# Mutational analysis of a minibinder against a DUF4439 domain-containing protein

The target was a DUF4439 domain-containing protein from Actinomycetota.

Target sequence: MTTSPSPTVEIGLSEEVISKINMAVEGENAAVWAFGYLLSFIPDENKDYAFSVFNLHRDNRDRLRLILRDLGLTPPRPKEVYEVPIVVKDMVTAYELASLVENRLIGIYIQLYAIENKSERSETLQYALDGAIRILEFKQTPIALPGSIS

Starting binder sequence: MKLKLLKKREKKIEELQEGINRELEEASKKKLSKEDKYEFKESLKKAIEEPPIETREDYEEFLKEEEEEEEE

The two are predicted to dock like this:
Amino acid sequence: MTTSPSPTVEIGLSEEVISKINMAVEGENAAVWAFGYLLSFIPDENKDYAFSVFNLHRDNRDRLRLILRDLGLTPPRPKEVYEVPIVVKDMVTAYELASLVENRLIGIYIQLYAIENKSERSETLQYALDGAIRILEFKQTPIALPGSIS
Amino acid sequence: MKLKLLKKREKKIEELQEGINRELEEASKKKLSKEDKYEFKESLKKAIEEPPIETREDYEEFLKEEEEEEEE
């Protein structure tokens, strides 16, 4: 029996890791709400990317929720409403909110990454890296002015 | 868990976030090509994944690399 090459994988997660996964679900819940909210401030011709990011956060949320449910835990439920830290009134301020949301999530994923076992860190790292790229996309998207479109 | 270890981890996390924020601000100053975004992502990955120095051999190797790169 001791000669079997079977891998030994740690099945459970520490309380600290579970706490940070809960924070990540809460962060993704907030992101889903924020992107749903900010979409109404983006002109139709520019909505495709932001809508894809909205759906990405729904997918990320669902993956994290599944991790918790597989452990027999109940994932945090979304709030009915969230406080928005800036006034969103147009595409510029919508993209500012999007960038703030992504930046907060990067911070949460870095905190989780710092305490995860080596086997779980790859996916968490990808969440943070992809968030950084999304911030670049939001900051570099040209803003069309009404009546200036050729 | 020791308080000193927690404070050291928190400081490293803060430094990583500050570094990422600086890199994002610099990168956003101009439109980046697909290749530039790939390099940016790989640079961030390397900064986040940088392993701690765990052995004397790792430490000595680290010192050689610093001397050769003209860091600063």
């Amino acid at each position: 029996m001791t000669t079997s090459p079977s891998p030994t994988v740690e099945i459970g997660l520490s309380e600290e890791v579970i706490s940070k996964i809960n924070m990540a679900v809460e962060g993704e819940n907030a992101a889903v709400w924020a992107f749903g909210y900010l979409l109404s401030f983006i002109p139709d011709e520019n909505k495709d990317y932001a809508f894809s990011v909205f759906n990405l956060h729904r997918d990320n949320r669902d993956r994290l929720r599944l991790i918790l449910r597989d452990l027999g835990l109940t994932p945090p439920r979304p709030k009915e409403v969230y406080e928005v830290p800036i006034v969103v009134k147009d595409m510029v301020t919508a993209y500012e909110l999007a960038s703030l949301v992504e930046n907060r999530l990067i911070g949460i994923y870095i905190q989780l990454y710092a305490i995860e076992n080596k086997s779980e860190r790859s996916e968490t790292l990808q969440y943070a890296l992809d968030g950084a790229i999304r911030i670049l996309e939001f900051k570099q998207t040209p803003i069309a002015l009404p009546g200036s479109i050729s | 868990m020791k308080l000193k270890l927690l404070k050291k981890r928190e400081k490293k996390i803060e430094e990583l976030q500050e570094g990422i924020n600086r890199e994002l601000e610099e990168a956003s100053k101009k439109k980046l090509s697909k290749e530039d975004k790939y390099e940016f992502k790989e640079s961030l990955k390397k900064a986040i994944e940088e392993p701690p120095i765990e052995t004397r051999e790792d430490y000595e190797e680290f010192l050689k690399e610093e001397e050769e790169e003209e860091e600063e």

All structures and binding changes described here were predicted computationally, not observed in experiments.

## 1. L24F+E49D

Binder L24, in helix 1, lay against target A132, I135 and L136, while E49, in helix 2, touched target L125. Predicted affinity after L24F+E49D stood far below that of the parent sequence, here the starting design. No reliable complex emerged. The aromatic ring may have crowded its site, although the shorter acid could also have contributed.

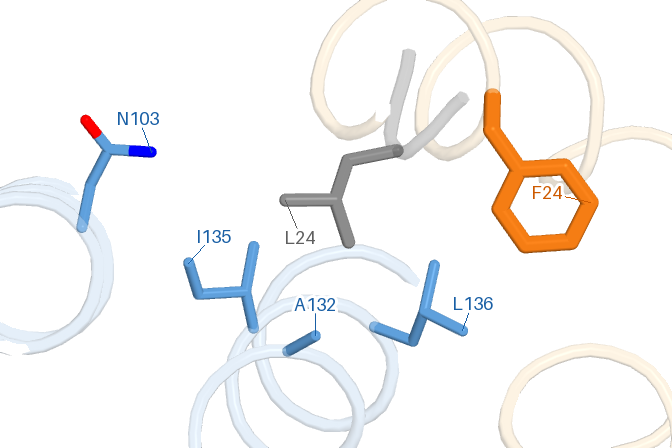
L24F near target A132, I135 and L136, with the old side chain gray, the new one orange and target residues blue. Dashes in these pictures mark polar contacts in a single prediction; only those that persist from model to model count as bonds in the text.

## 2. I20M+L44K

Binder I20 contacted target I106 and I110, and L44 contacted target L129. I20M+L44K sharply reduced predicted binding, leaving the binder's placement uncertain. A charged lysine was probably a poor partner for this hydrophobic surface.

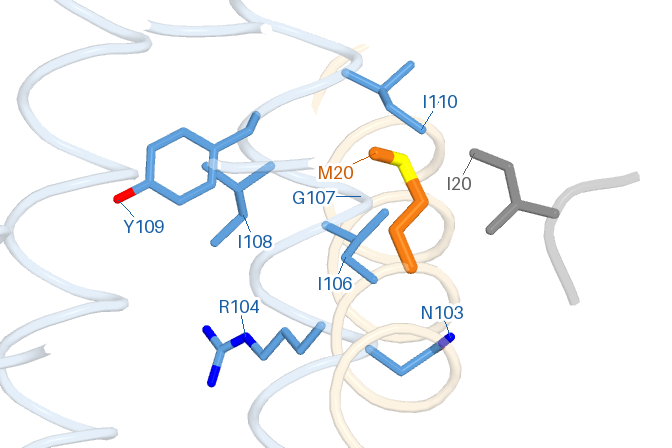
I20M near target I106, G107 and I110.

## 3. L32K+K45L

Binder loop residue L32 grazed target L136 and Q140, while K45 lay across target L125 and L129. As a variant of the parent sequence, L32K+K45L was a weaker predicted binder. K32 rested on Q140, but L45 retained only L129. Binder E49 also left L125, and this thinner coverage may have outweighed gains elsewhere.

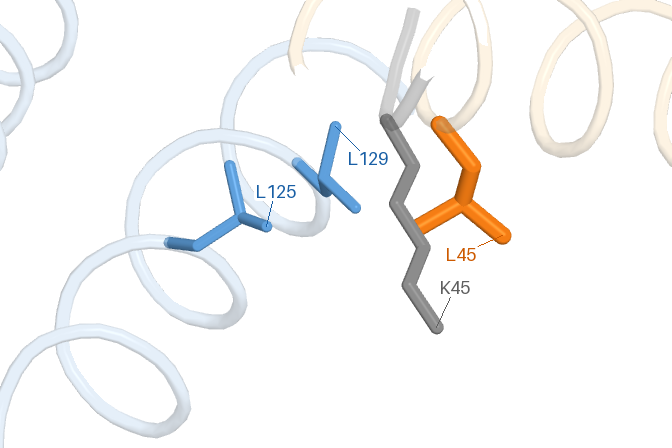
K45L beside target L125 and L129.

## 4. I20E+K41Y

Binder I20 covered target I106 and I110, while K41 touched target L129 and I133 and formed a salt bridge with D130. For I20E+K41Y, the prediction was much worse binding, without a dependable pose. Burying an acid and removing a salt bridge were both plausible costs.

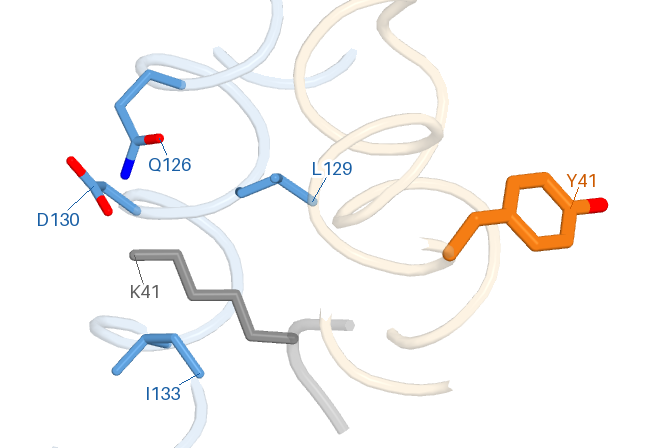
K41Y near target Q126, L129, D130 and I133.

## 5. K30L+L32T

In the binder loop, K30 made a backbone hydrogen bond to target Q140, and L32 brushed target L136 and Q140. The K30L+L32T change greatly hurt predicted binding, and no convincing complex formed. Backbone bonding needs no particular side chain, so the original contacts did not explain the loss.

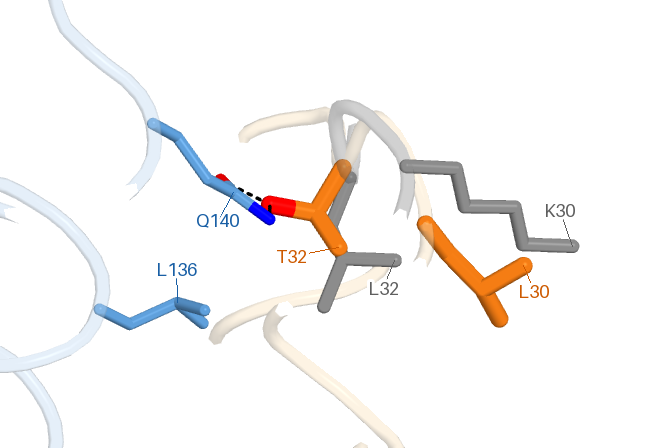
K30L+L32T near target L136 and Q140.

## 6. L32S+E49D

Binder L32 lay at the fringe of target L136 and Q140, and E49 touched target L125. Computed affinity after L32S+E49D fell far below that of the parent sequence, with no settled pose. Both replacements were shorter and may have withdrawn support from the ends of the interface.

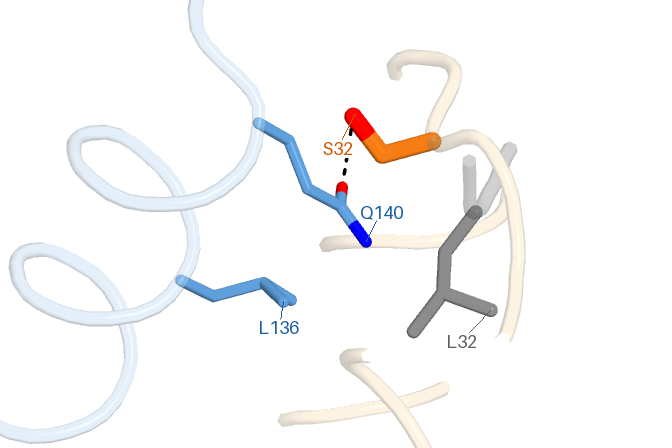
L32S near target L136 and Q140.

## 7. Y59R+L63E

Binder Y59 and L63, in helix 3, had no persistent target contacts. Y59R+L63E boosted predicted binding, and this mutant became the parent sequence. Neither new residue engaged the target, but binder I53 now met target A114. Any benefit was presumably indirect, perhaps through repositioning of helix 3.

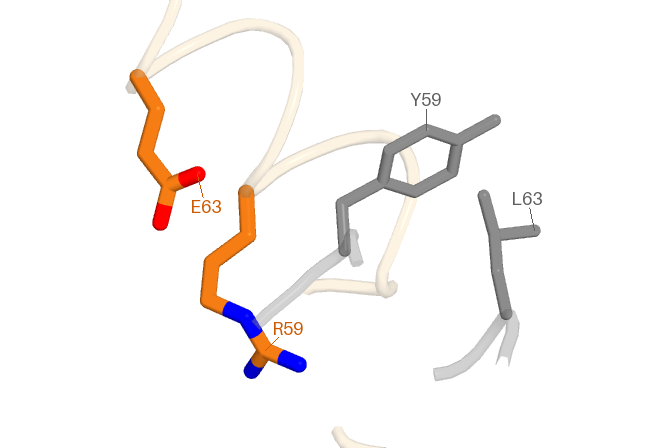
Y59R+L63E, with no target residue close enough to be drawn.

## 8. L44Y+I53Y

Binder L44 rested on target L129, and I53 on target A114. The L44Y+I53Y mutant was predicted to bind far more weakly than the parent sequence and could not be placed reliably. One or both tyrosines may have been too bulky for these aliphatic contacts.

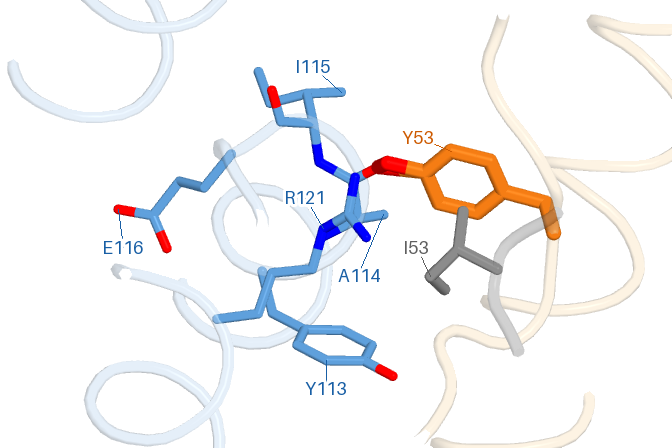
I53Y near target Y113, A114 and I115.

## 9. L5Y+K45Q

Binder L5 had no lasting target contact, and K45 now touched only target L129. The prediction for L5Y+K45Q was better binding, making it the new parent sequence. Y5 remained off the interface, whereas Q45 spanned L125 and L129, and binder K41 gained a hydrogen bond to target Q126. Glutamine may have suited this mixed polar and hydrophobic surface, although its effect was not isolated.

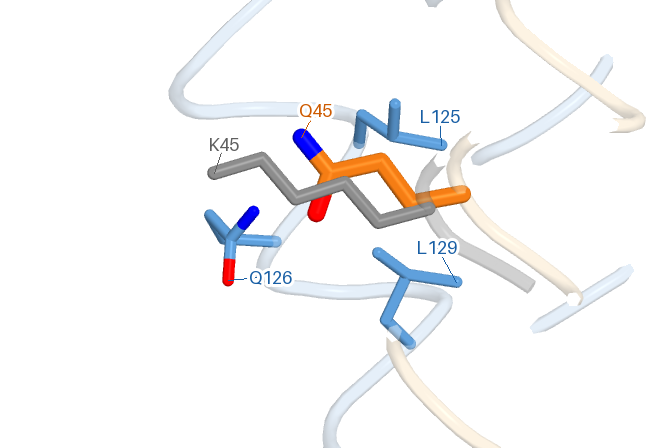
K45Q beside target L125, Q126 and L129.

## 10. L32E+I48L

Binder L32 now leaned on target Q140, while I48 contacted target Y113 and L125. The L32E+I48L change severely hurt modelled binding and gave no trustworthy pose. Either the new loop charge or the shifted branch point at position 48 could have disturbed the fit.

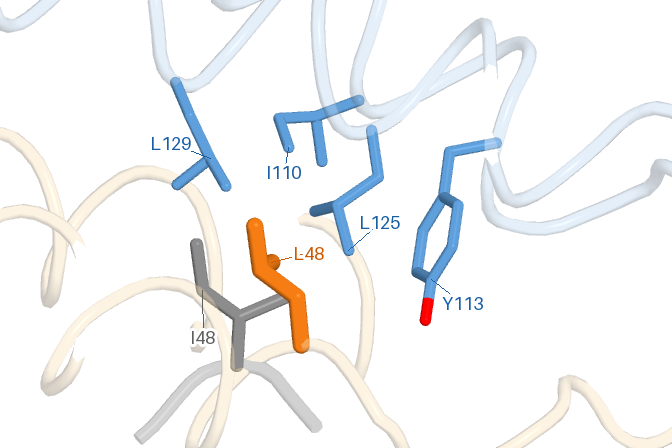
I48L near target Y113, L125 and L129.

## 11. S28N+L32Q

Binder S28 adjoined target K139, and L32 touched target Q140. Predicted affinity after S28N+L32Q was far below that of the parent sequence, and the arrangement was unresolved. Every replacement of L32 had accompanied a loss, suggesting that leucine helped organize the loop, though it was never mutated alone.

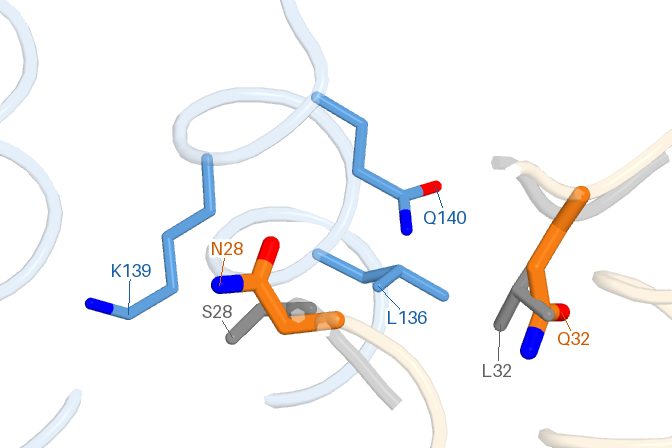
S28N+L32Q near target L136, K139 and Q140.

## 12. Q17I+L24F

Binder Q17 lay against target G107 and hydrogen-bonded to its backbone, while L24 covered target A132, I135 and L136. Q17I+L24F greatly reduced predicted binding, yielding no credible complex. Isoleucine could not supply that hydrogen bond, and a second loss involving F24 strengthened the suspicion of crowding.

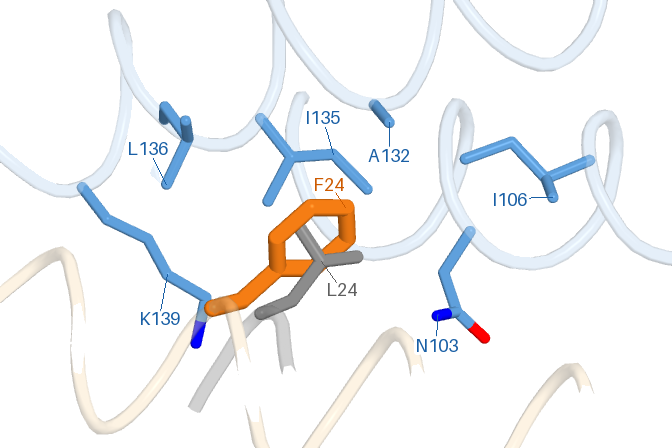
L24F near target A132, I135 and L136.

## 13. L24I+T55I

Binder L24 contacted target A132, I135 and L136, whereas T55, in helix 3, had no stable target partner. L24I+T55I was a stronger predicted binder and replaced the parent sequence. I24 kept A132 and I135 but released L136, and I55 stayed off the interface. Binder L16 reached target Y113, I20 reached target L129, and Q45 hydrogen-bonded to the backbone of target S122, although the bond from K41 to target Q126 disappeared. The helices may have seated more closely, through either mutation.

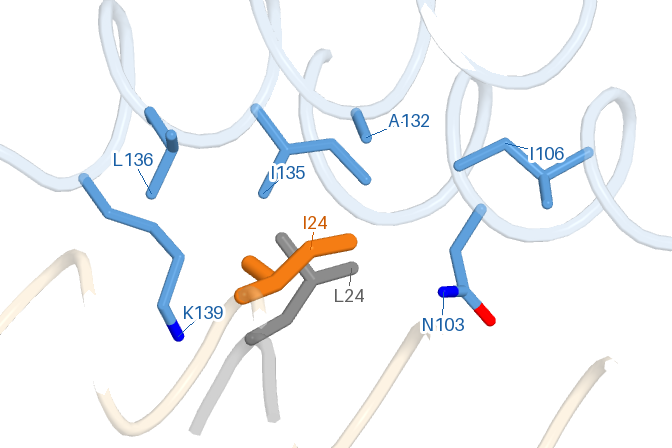
L24I beside target A132, I135 and L136.

## 14. I20M+A27E

Binder I20 bridged target I106, I110 and L129, and A27 touched target L136. For I20M+A27E, much worse binding was expected. M20 lost L129, E27 stayed against L136, and contacts with target Y113, I133 and S122 were shed elsewhere. Flexible methionine may have fitted less snugly, while glutamate brought charge beside a leucine.

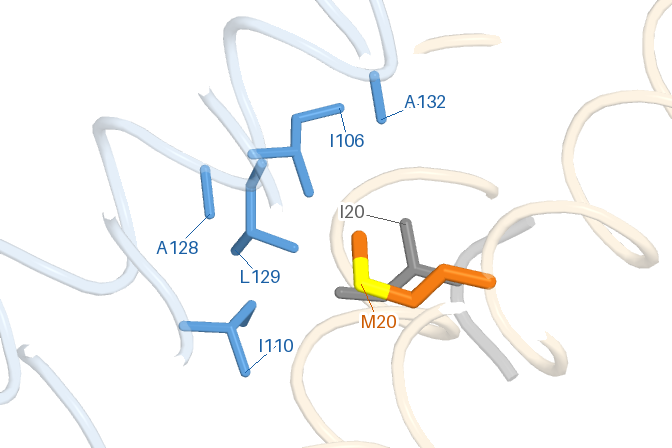
I20M near target I106, I110 and L129.

## 15. Q45M+E49F

Binder Q45 and E49 both hydrogen-bonded to target S122 and touched target L125, with Q45 also covering L129. The Q45M+E49F change markedly hurt predicted binding. M45 kept only L129, while F49 lay against target Y113 and L125. Nonpolar packing apparently could not replace the hydrogen bonds to S122.

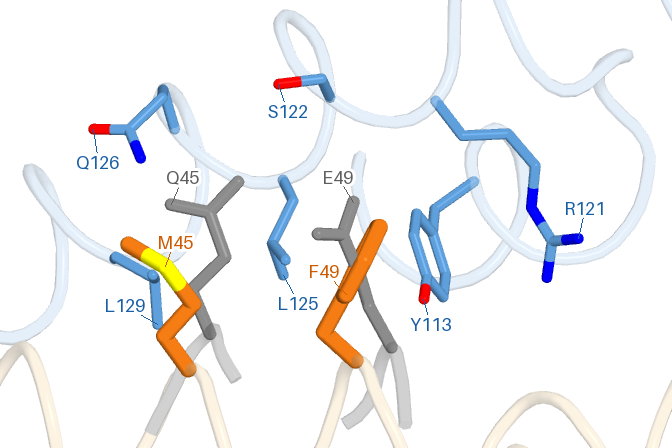
Q45M+E49F near target Y113, S122, L125 and L129.

## 16. E10D+Q17M

Binder E10 had no sustained target contact, while Q17 touched target G107 and I110 and bonded to the G107 backbone. Predicted affinity after E10D+Q17M was roughly level with that of the parent sequence, which was retained. D10 stayed off the interface. M17 gave up the hydrogen bond but added target I106, perhaps an even exchange.

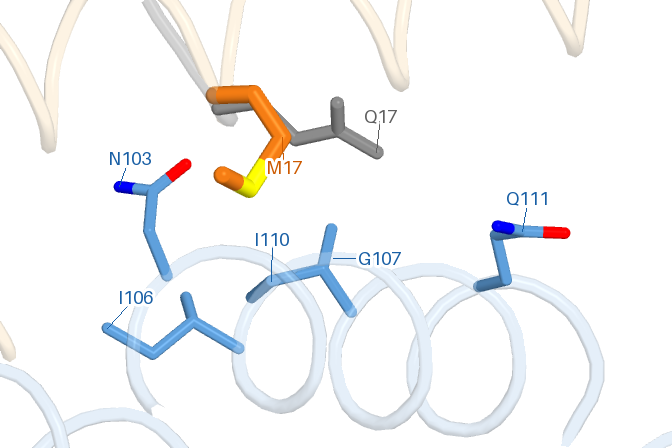
Q17M beside target I106, G107 and I110.

## 17. A27L+L44V

Binder A27 met target L136, and L44 met target L129. A27L+L44V reduced computed binding. Both positions kept their partners, but binder I13, L16 and I20 lost target A114, Y113 and I106, respectively. The size changes may have tilted helix 1, at a cost that new hydrogen bonds from binder Q17 to target N103 did not repay.

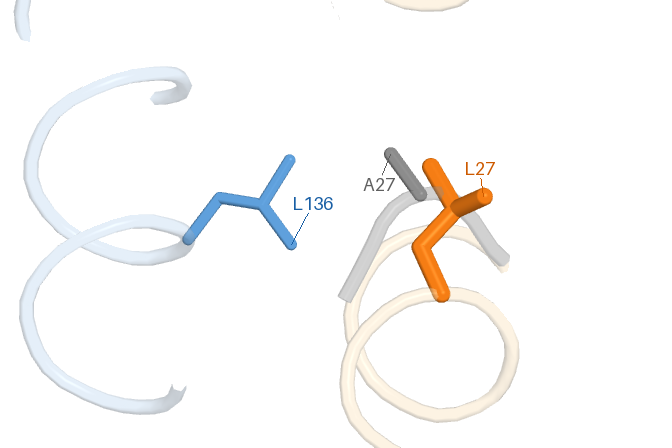
A27L beside target L136.

## 18. A27S+I48L

Binder A27 touched target L136, while I48 lay against target Y113 and L125. A27S+I48L was a far weaker predicted binder than the parent sequence. S27 retained L136, and L48 kept L125 but traded its packing on Y113 for a backbone hydrogen bond. Binder Q45 and E49 both lost their bonds to target S122, suggesting that helix 2 had shifted.

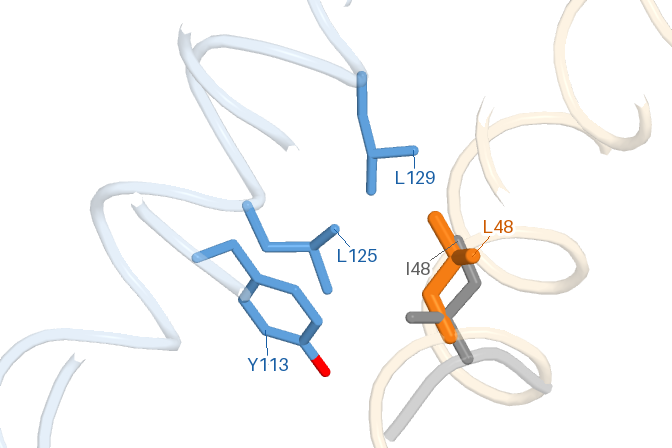
I48L beside target Y113, L125 and L129.

## The resulting design

The best design was mutant 13, which carried L5Y+L24I+K45Q+T55I+Y59R+L63E. It was predicted to bind far better than the starting design, with a confidently modelled interface.

Final binder sequence: MKLKYLKKREKKIEELQEGINREIEEASKKKLSKEDKYEFKESLQKAIEEPPIEIREDREEFEKEEEEEEEE

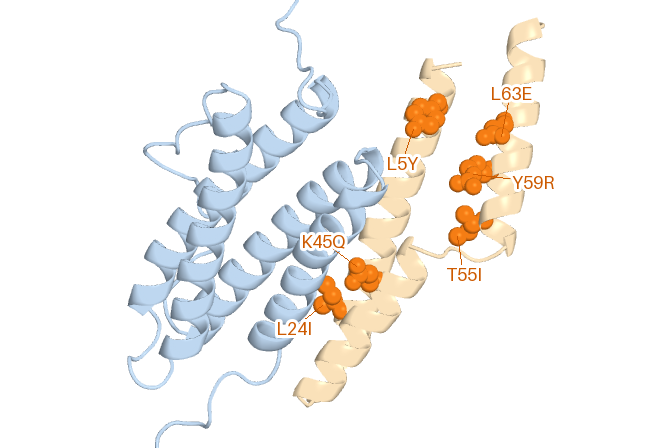
The final complex, with the target pale blue, the binder pale orange and side chains differing from the start as orange spheres.

The predictions favored a closely fitted hydrophobic core. In binder helix 1, I13, L16, I20 and I24 covered target I106, I110, Y113, A114, L129, A132 and I135, with small A27 against L136. In helix 2, F40, L44 and I48 covered target Y113, L125, L129, I133 and L136.

Around this core, the models favored complementary polar groups. Binder R9, E25, K37 and K41 formed salt bridges with target E16, K139, E137 and D130, respectively. Binder N21 hydrogen-bonded to target N103, and Q45 and E49 to target S122. Position 17 appeared to accept glutamine or methionine.

Because mutations were always paired, individual penalties remained inferences. Even so, the predictions argued against aromatic bulk at binder positions 24, 44 and 53, charge at 20, 27 and 44, and nonpolar side chains at 45 and 49. They also favored keeping I20, A27, L32 and I48, since even conservative substitutions, where tried, accompanied weaker predicted binding.